Mutating a minibinder against the copper chaperone PCu(A)C

Target, bacterial PCu(A)C: MMRKLMLAAAMLLPLSAMAEVKVVDAWIPEAPPNAQAMAAFMVMENDEDKEVKVLSAFAPGFNTIELHKSVEVDGMHKMIKQDAFVIPSMGSLTLKPGSYHIMLIGVQDPRPKAGDVIPVRLDFADGKQMTVQVPVKKRADMMQRMENMQKMQGH

Starting binder, 67 residues: EDDRFVVIFFFWPDDDDDDDEDVVVFFYVEGPGRPEDNPDLLKKLEDFFLDLAKKHGLKLDVSVRDQ

Backbone model:
């Protein structure tokens, strides 16, 4: 009995100590009912004295998950697929609109709604993984107003 | 045709107002064939949504994808 209890305690401690990054402020904006893609945003903080790389991600309910960076070209931002996210030594990487993000492509049923939590797995270059519980947040009121204005112009 | 493409548009607020970080909405458009076969359609879509973003003080991000 003592050996099994000690093993359980040891497994809890090493698991917590092996997280590659600290993730804060994770969120996914709720998409319109017919949207075929969604995006995940977060801040990844690296307290190691070496860079950390995320090579891929996975989330249930989507066909394809990609790492993207938005770059401005001629007054328009274009999303460019990335082979990795690089978090600097003793630094951070911010995923936010207009910058880096995780693109969630091919939305399956049941479609995510505000209040849902989506587990997003991050796969690191050293073979480690972590899962982030990412809440889906309501759409912004501004875009709802744009949709309403389009309907009013439809005669 | 069997091939289809998707264009994804993200709208988000201008950086000057941090209080509106959660203003992100997606539009998507499906079209037949490949993106390179539809340059006029792509141009029209991009111009339309860019103009819409400018009218509402929003930024626009675009992704064009094969299916």
């Amino acid at each position: 009995m003592m050996r099994k209890l000690m093993l359980a305690a040891a497994m809890l401690l090493p698991l917590s100590a092996m997280a590659e990054v600290k993730v804060v402020d994770a969120w996914i904006p709720e998409a319109p009912p017919n949207a075929q893609a969604m995006a995940a945003f977060m801040v990844m903080e690296n307290d190691e004295d070496k860079e950390v790389k995320v090579l891929s991600a996975f989330a249930p309910g989507f066909n394809t998950i990609e790492l993207h960076k938005s770059v401005e070209v001629d007054g328009m931002h274009k999303m460019i697929k990335q082979d990795a996210f690089v978090i600097p030594s003793m630094g951070s990487l911010t995923l936010k609109p207009g910058s880096y993000h995780i693109m969630l492509i091919g939305v399956q049923d049941p479609r995510p709604k505000a209040g849902d939590v989506i587990p997003v797995r991050l796969d690191f270059a050293d073979g480690k993984q972590m899962t982030v519980q990412v809440p889906v947040k309501k759409r912004a009121d501004m875009m709802q107003r744009m949709e309403n204005m389009q309907k009013m112009q439809g005669h | 045709e069997d091939d289809r493409f998707v264009v994804i548009f993200f709208f988000w607020p201008d950086d000057d107002d941090d209080d509106d970080e959660d203003v992100v909405v997606f539009f998507y458009v499906e079209g037949p064939g490949r993106p390179e076969d539809n340059p006029d359609l792509l141009k029209k879509l991009e111009d339309f949504f860019l103009d819409l973003a400018k009218k509402h003080g929003l930024k626009l991000d675009v992704s064009v994808r094969d299916q």

The site is rich in methionine. The binder's third strand pairs with the target's backbone at His77 and Met79, its first two strands lie against the sheet and loops around target Ala39, Pro97 and Met103, and other side chains meet the helix carrying target Met142 to Met149. All structures and binding effects here are computed estimates, not measurements. Every mutation is made in the binder, on the best design so far, called the incumbent.

Problem. A colleague expects p.Ile8Val with p.Phe27Tyr to bind more poorly than the starting design. Do the predictions agree?

Solution. No, predicted binding is comparable, and neither mutation is kept. In the first strand, Ile8 rests on target Met103, which the shorter valine only grazes. In the second, either ring at 27 merely brushes target Gln150.

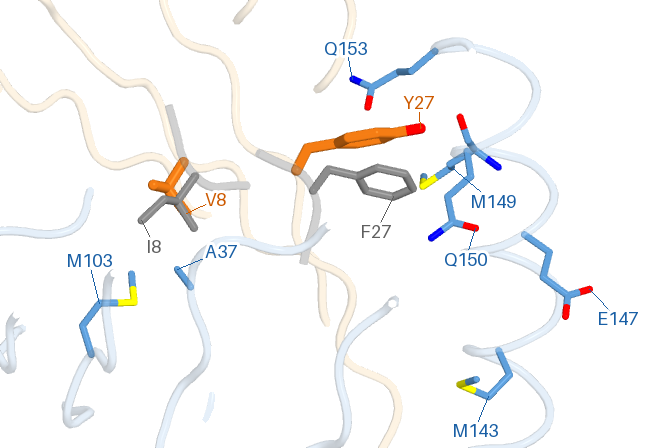
p.Ile8Val and p.Phe27Tyr near target Ala37, Met103 and Gln150, with old side chains grey, new ones orange and target residues blue. Here and below, any dashes link polar atoms that lie close in one sampled model; the description keeps to bonds found in a majority of the models.

Problem. Does the model favour or disfavour p.Asp61Ala?

Solution. It favours it, and this variant becomes the incumbent. Asp61, in the third strand, hydrogen-bonds to target Ser70 and the Met79 backbone. Alanine gives up those bonds but still nestles against target His77 and Met79, while binder Val62 gains contact with target Lys78. Stripping water from a carboxylate here may cost more than its bonds repay.

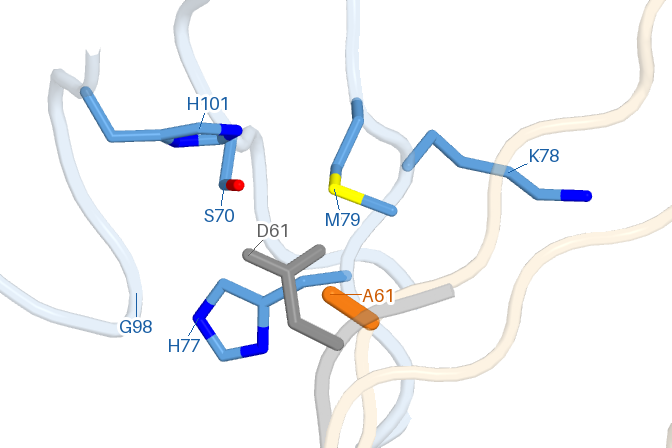
p.Asp61Ala beside target Ser70, His77 and Met79.

Problem. Is p.His56Phe predicted to strengthen binding?

Solution. No, it is probably neutral and is dropped. His56, in the binder's helix, skims target Met146 and Met149. Phenylalanine settles against Met149, a natural hydrophobic partner, but the closer contact brings no evident gain.

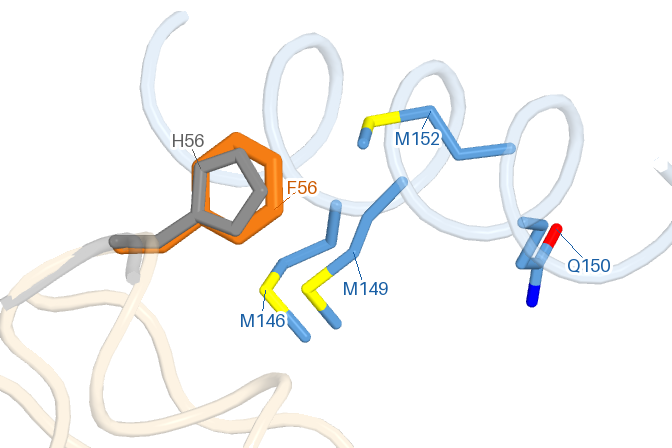
p.His56Phe near target Met146 and Met149.

Problem. Is p.Arg65Lys expected to bind more poorly than the incumbent, as a colleague suspects?

Solution. No, modelled binding is similar, so arginine stays. Lysine preserves this third-strand position's salt bridge to target Glu66 and also leans on target Ile105. Either positive side chain seems to serve.

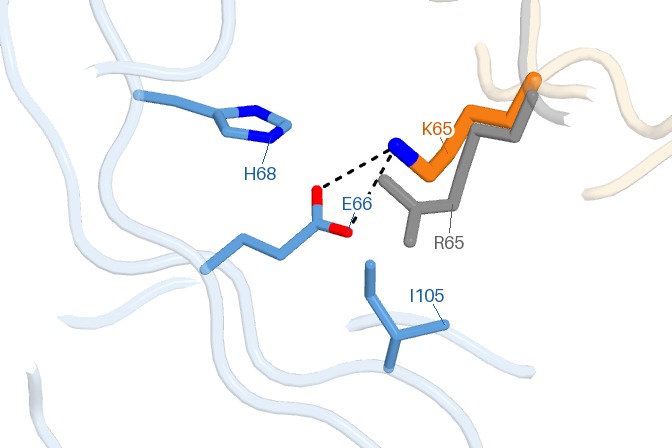
p.Arg65Lys with target Glu66 and Ile105.

Problem. Does p.Asp22Ser favour or disfavour predicted binding?

Solution. Neither, it seems, and the incumbent stands. Loop residue Asp22 lies against target Trp27, which serine hardly reaches, suggesting that this contact contributes little.

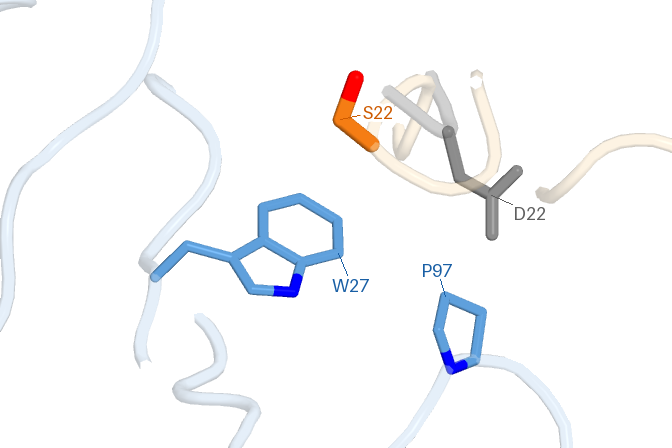
p.Asp22Ser near target Trp27 and Pro97.

Problem. Is p.Glu21Trp with p.Arg65Asn likely to strengthen binding?

Solution. No, the pair is predicted to weaken it and is discarded. At loop position 21, tryptophan keeps contact with target Trp27 and adds Lys96 and Pro97, but loses glutamate's salt bridge to target Lys137. Asn65, short and uncharged, loses the bridge to target Glu66. The lost charge pairs may outweigh the new packing, though the blame cannot be divided.

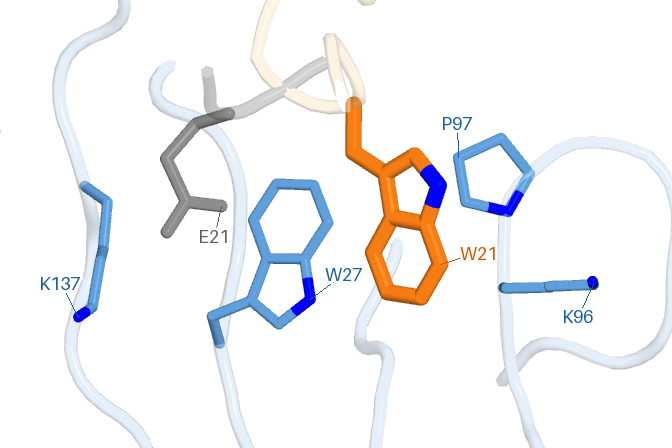
p.Glu21Trp among target Trp27, Lys96, Pro97 and Lys137.

Problem. A colleague thinks p.Gly57Ala binds more poorly than the incumbent. Does the model concur?

Solution. No, it rates them about equally, and glycine remains. Neither residue at this loop position touches the target consistently. Neighbouring binder Leu58 loses contact with target Met142, at no apparent cost.

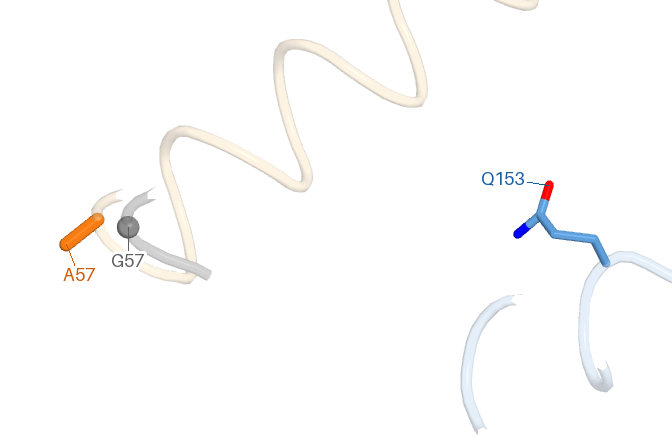
p.Gly57Ala with target Gln153.

Problem. Do the predictions favour or disfavour p.Ala61Met?

Solution. They disfavour it, so alanine stays. Ala61 fits against target His77 and Met79, whereas methionine yields no reliable pose, leaving its contacts unknown. Since alanine outperforms both aspartate and methionine, space beside the paired strands is probably limited.

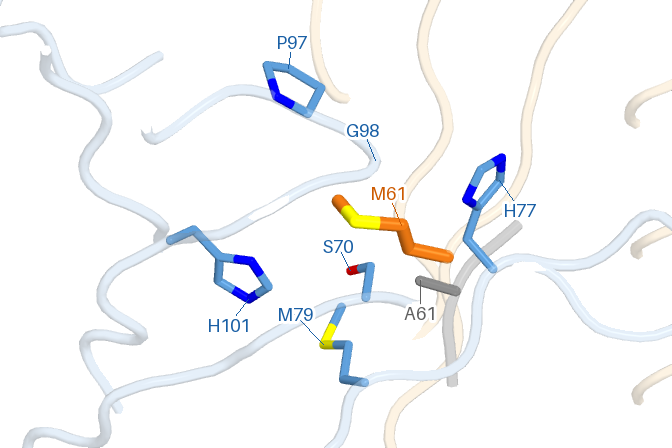
p.Ala61Met near target Ser70, His77, Met79 and His101.

Problem. Is p.Glu21Lys expected to strengthen binding?

Solution. No, it is probably neutral, and glutamate is retained. Lysine still rests on target Trp27 but cannot form a salt bridge with target Lys137. That bridge therefore looks dispensable, which points to the bulky Trp21 or the altered position 65 as the trouble in the earlier pair.

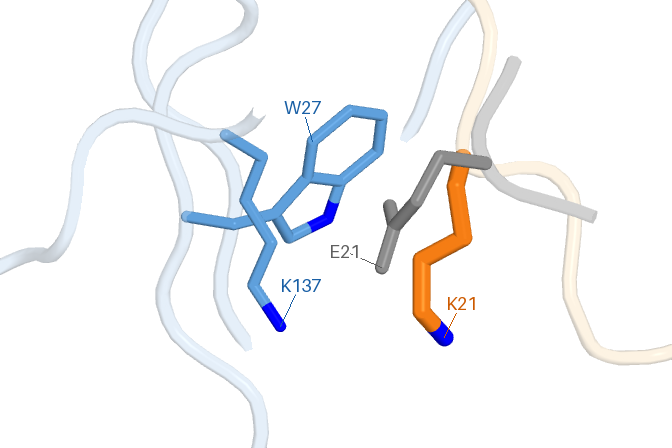
p.Glu21Lys beside target Trp27 and Lys137.

Problem. Is a colleague justified in expecting weaker binding from p.His56Asn?

Solution. No, computed binding is comparable, and the mutation is set aside. Histidine's light touch on target Met146 and Met149 becomes an equally light one on Arg145 and Met149. This helix position evidently accepts both polar and aromatic side chains.

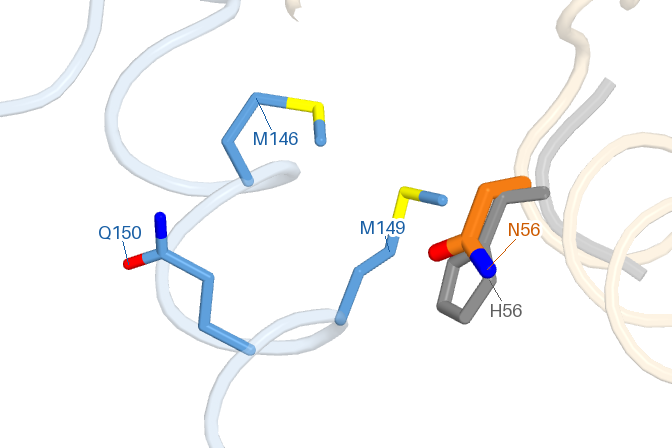
p.His56Asn near target Met146, Met149 and Gln150.

Problem. Does p.Asp18Ser help or hinder modelled binding?

Solution. Neither, apparently, so the incumbent holds. This loop position makes no lasting target contact with either side chain, which may be why its charge matters little.

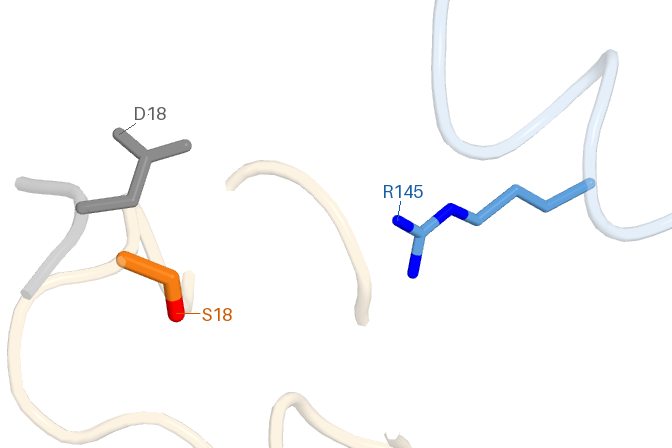
p.Asp18Ser with target Arg145.

Problem. Is p.Phe26Tyr likely to strengthen binding in the model?

Solution. No, it is probably neutral and is not adopted. Phe26, in the second strand, covers target Ala37, Met38 and Ala39. Tyrosine keeps these, reaches target Ala31 and hydrogen-bonds to the Ala39 backbone. The new bond may only repay the cost of taking its hydroxyl out of water.

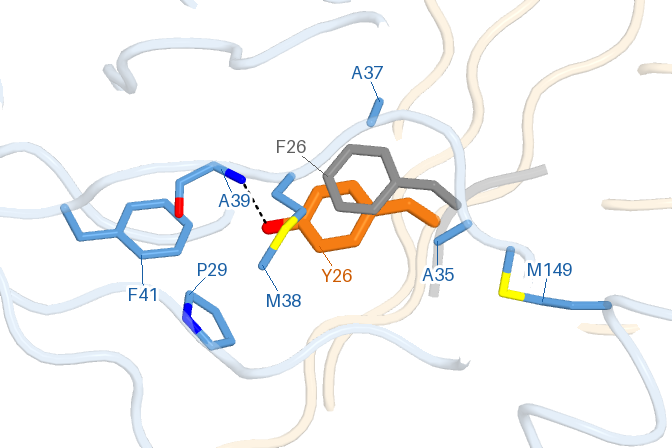
p.Phe26Tyr against target Ala37, Met38 and Ala39.

Problem. A colleague believes p.Trp12Tyr with p.Val62Tyr binds more poorly than the incumbent. Is that the prediction?

Solution. Yes, predicted binding is weaker, and both are dropped. In the first strand, Tyr12 keeps tryptophan's contacts with target Pro97 and Gly98 but trades packing on His77 for a hydrogen bond. Tyr62, like valine, touches target Met76 and Lys78 and maintains the backbone pairing. These similar contacts do not explain the decline, and neither mutation is tested alone.

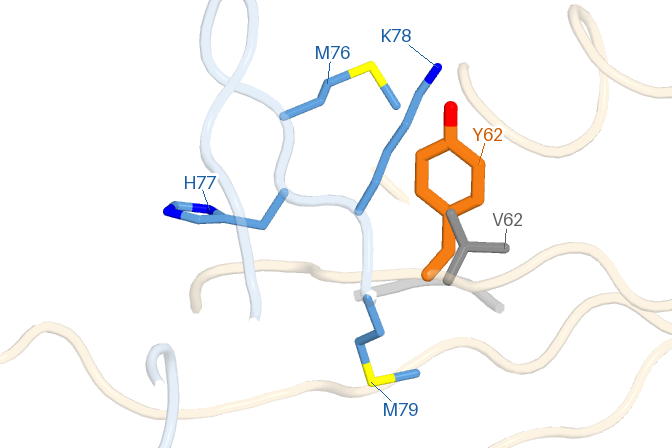
p.Val62Tyr along target Met76, His77, Lys78 and Met79.

Problem. Does the model favour or disfavour p.Val24Ile?

Solution. Neither, it seems, and valine stays. Loop residue Val24 sits on target Pro29, Phe41 and Pro97. With isoleucine the pose shifts: Ile24 moves to target Pro32 and Met142, and binder Val23 takes over the vacated patch. One hydrophobic residue replacing another may explain the even result.

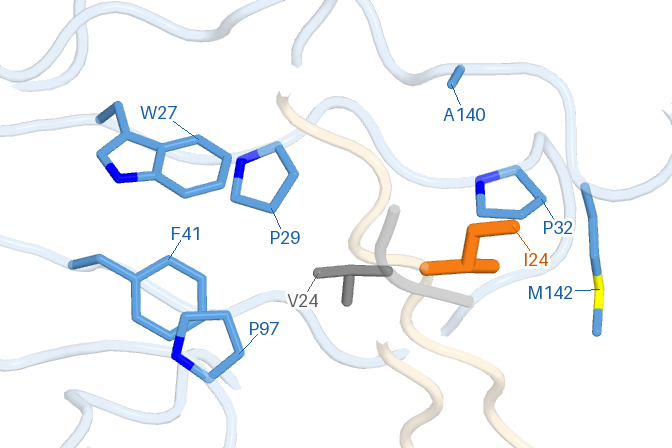
p.Val24Ile among target Pro29, Pro32, Phe41, Pro97 and Met142.

Problem. Is p.Phe26Val predicted to strengthen binding?

Solution. Yes, and it becomes the incumbent. The ring's contacts with target Ala37, Met38 and Ala39 give way to valine's with Ala35 and Ala37. Binder Val23 also gains target Arg139, and binder Phe27 gains target Met149. Valine suits strands well and may let the binder seat more closely than either aromatic ring allows.

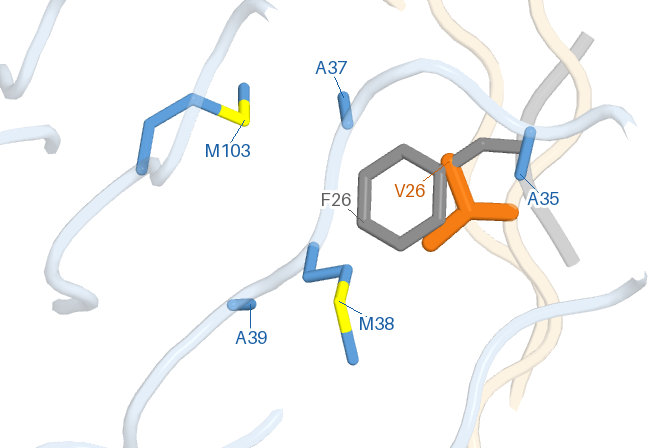
p.Phe26Val near target Ala35, Ala37, Met38 and Ala39.

Problem. A colleague expects p.Phe10Met with p.Tyr28Ser to bind more poorly than the incumbent. Does the model agree?

Solution. No, it predicts much stronger binding, and both are kept. In the first strand, Phe10 contacts target Ala39, Met79, His101 and Met103. As the pose shifts, Met10 keeps Met79 and His101 but exchanges the others for Phe41 and Pro97. In the second strand, Tyr28 leans on target Gln36, whereas Ser28 hydrogen-bonds to its backbone. A flexible chain may fit the hydrophobic patch better, and a small hydroxyl may suit the loop, but their contributions cannot be separated.

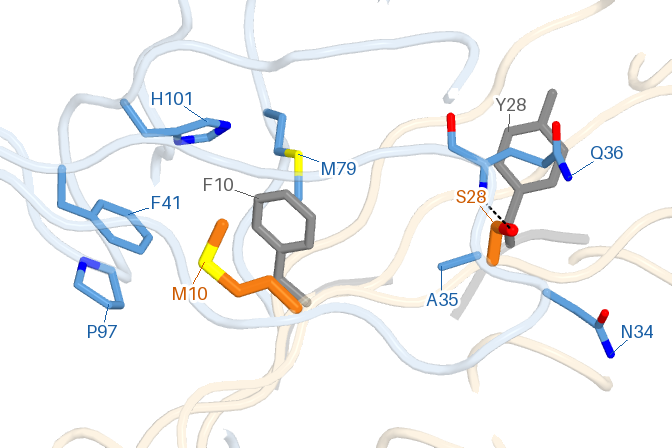
p.Phe10Met and p.Tyr28Ser with target Gln36, Phe41, Met79, Pro97 and His101.

The best design overall carries p.Phe10Met, p.Phe26Val, p.Tyr28Ser and p.Asp61Ala. Its interface is modelled with confidence, and its predicted binding is far better than at the start.

Final binder: EDDRFVVIFMFWPDDDDDDDEDVVVVFSVEGPGRPEDNPDLLKKLEDFFLDLAKKHGLKLAVSVRDQ

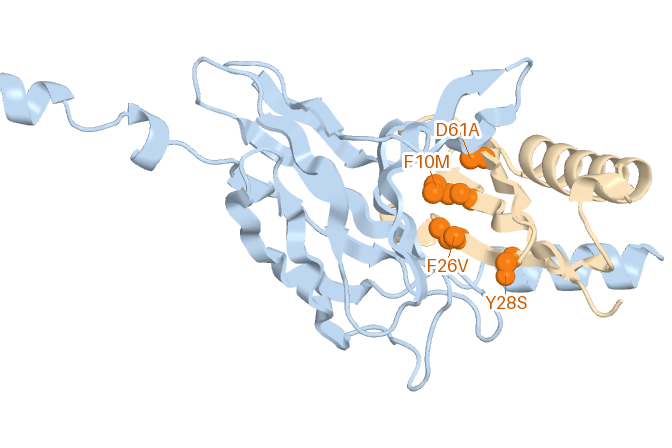
The final complex, with the target pale blue, the binder pale orange and side chains that differ from the start as orange spheres.

The predictions favour a binder whose residues 60 and 62 pair with the target's backbone at His77 and Met79, with a small alanine between them at 61. They favour compact valine at binder position 26 beside target Ala37 and, as a pair, flexible Met10 on the patch around target Phe41 and Met79 with Ser28 bonding to the target's Gln36 backbone. Binder Trp12 and Val24 cover target Pro97, while binder Phe11, Val23, Val25, Leu52 and Leu58, never mutated, line the methionines of the target's helix. Arginine or lysine at 65 complements target Glu66.

The predictions argue against aspartate or methionine at binder position 61, aromatic rings at 26, and the combinations Trp21 with Asn65 and Tyr12 with Tyr62. The single mutations tried at 18, 21, 22, 24, 56 and 57 make little computed difference. On this target, the fit of a side chain appears to count for more than added bulk or an extra polar bond.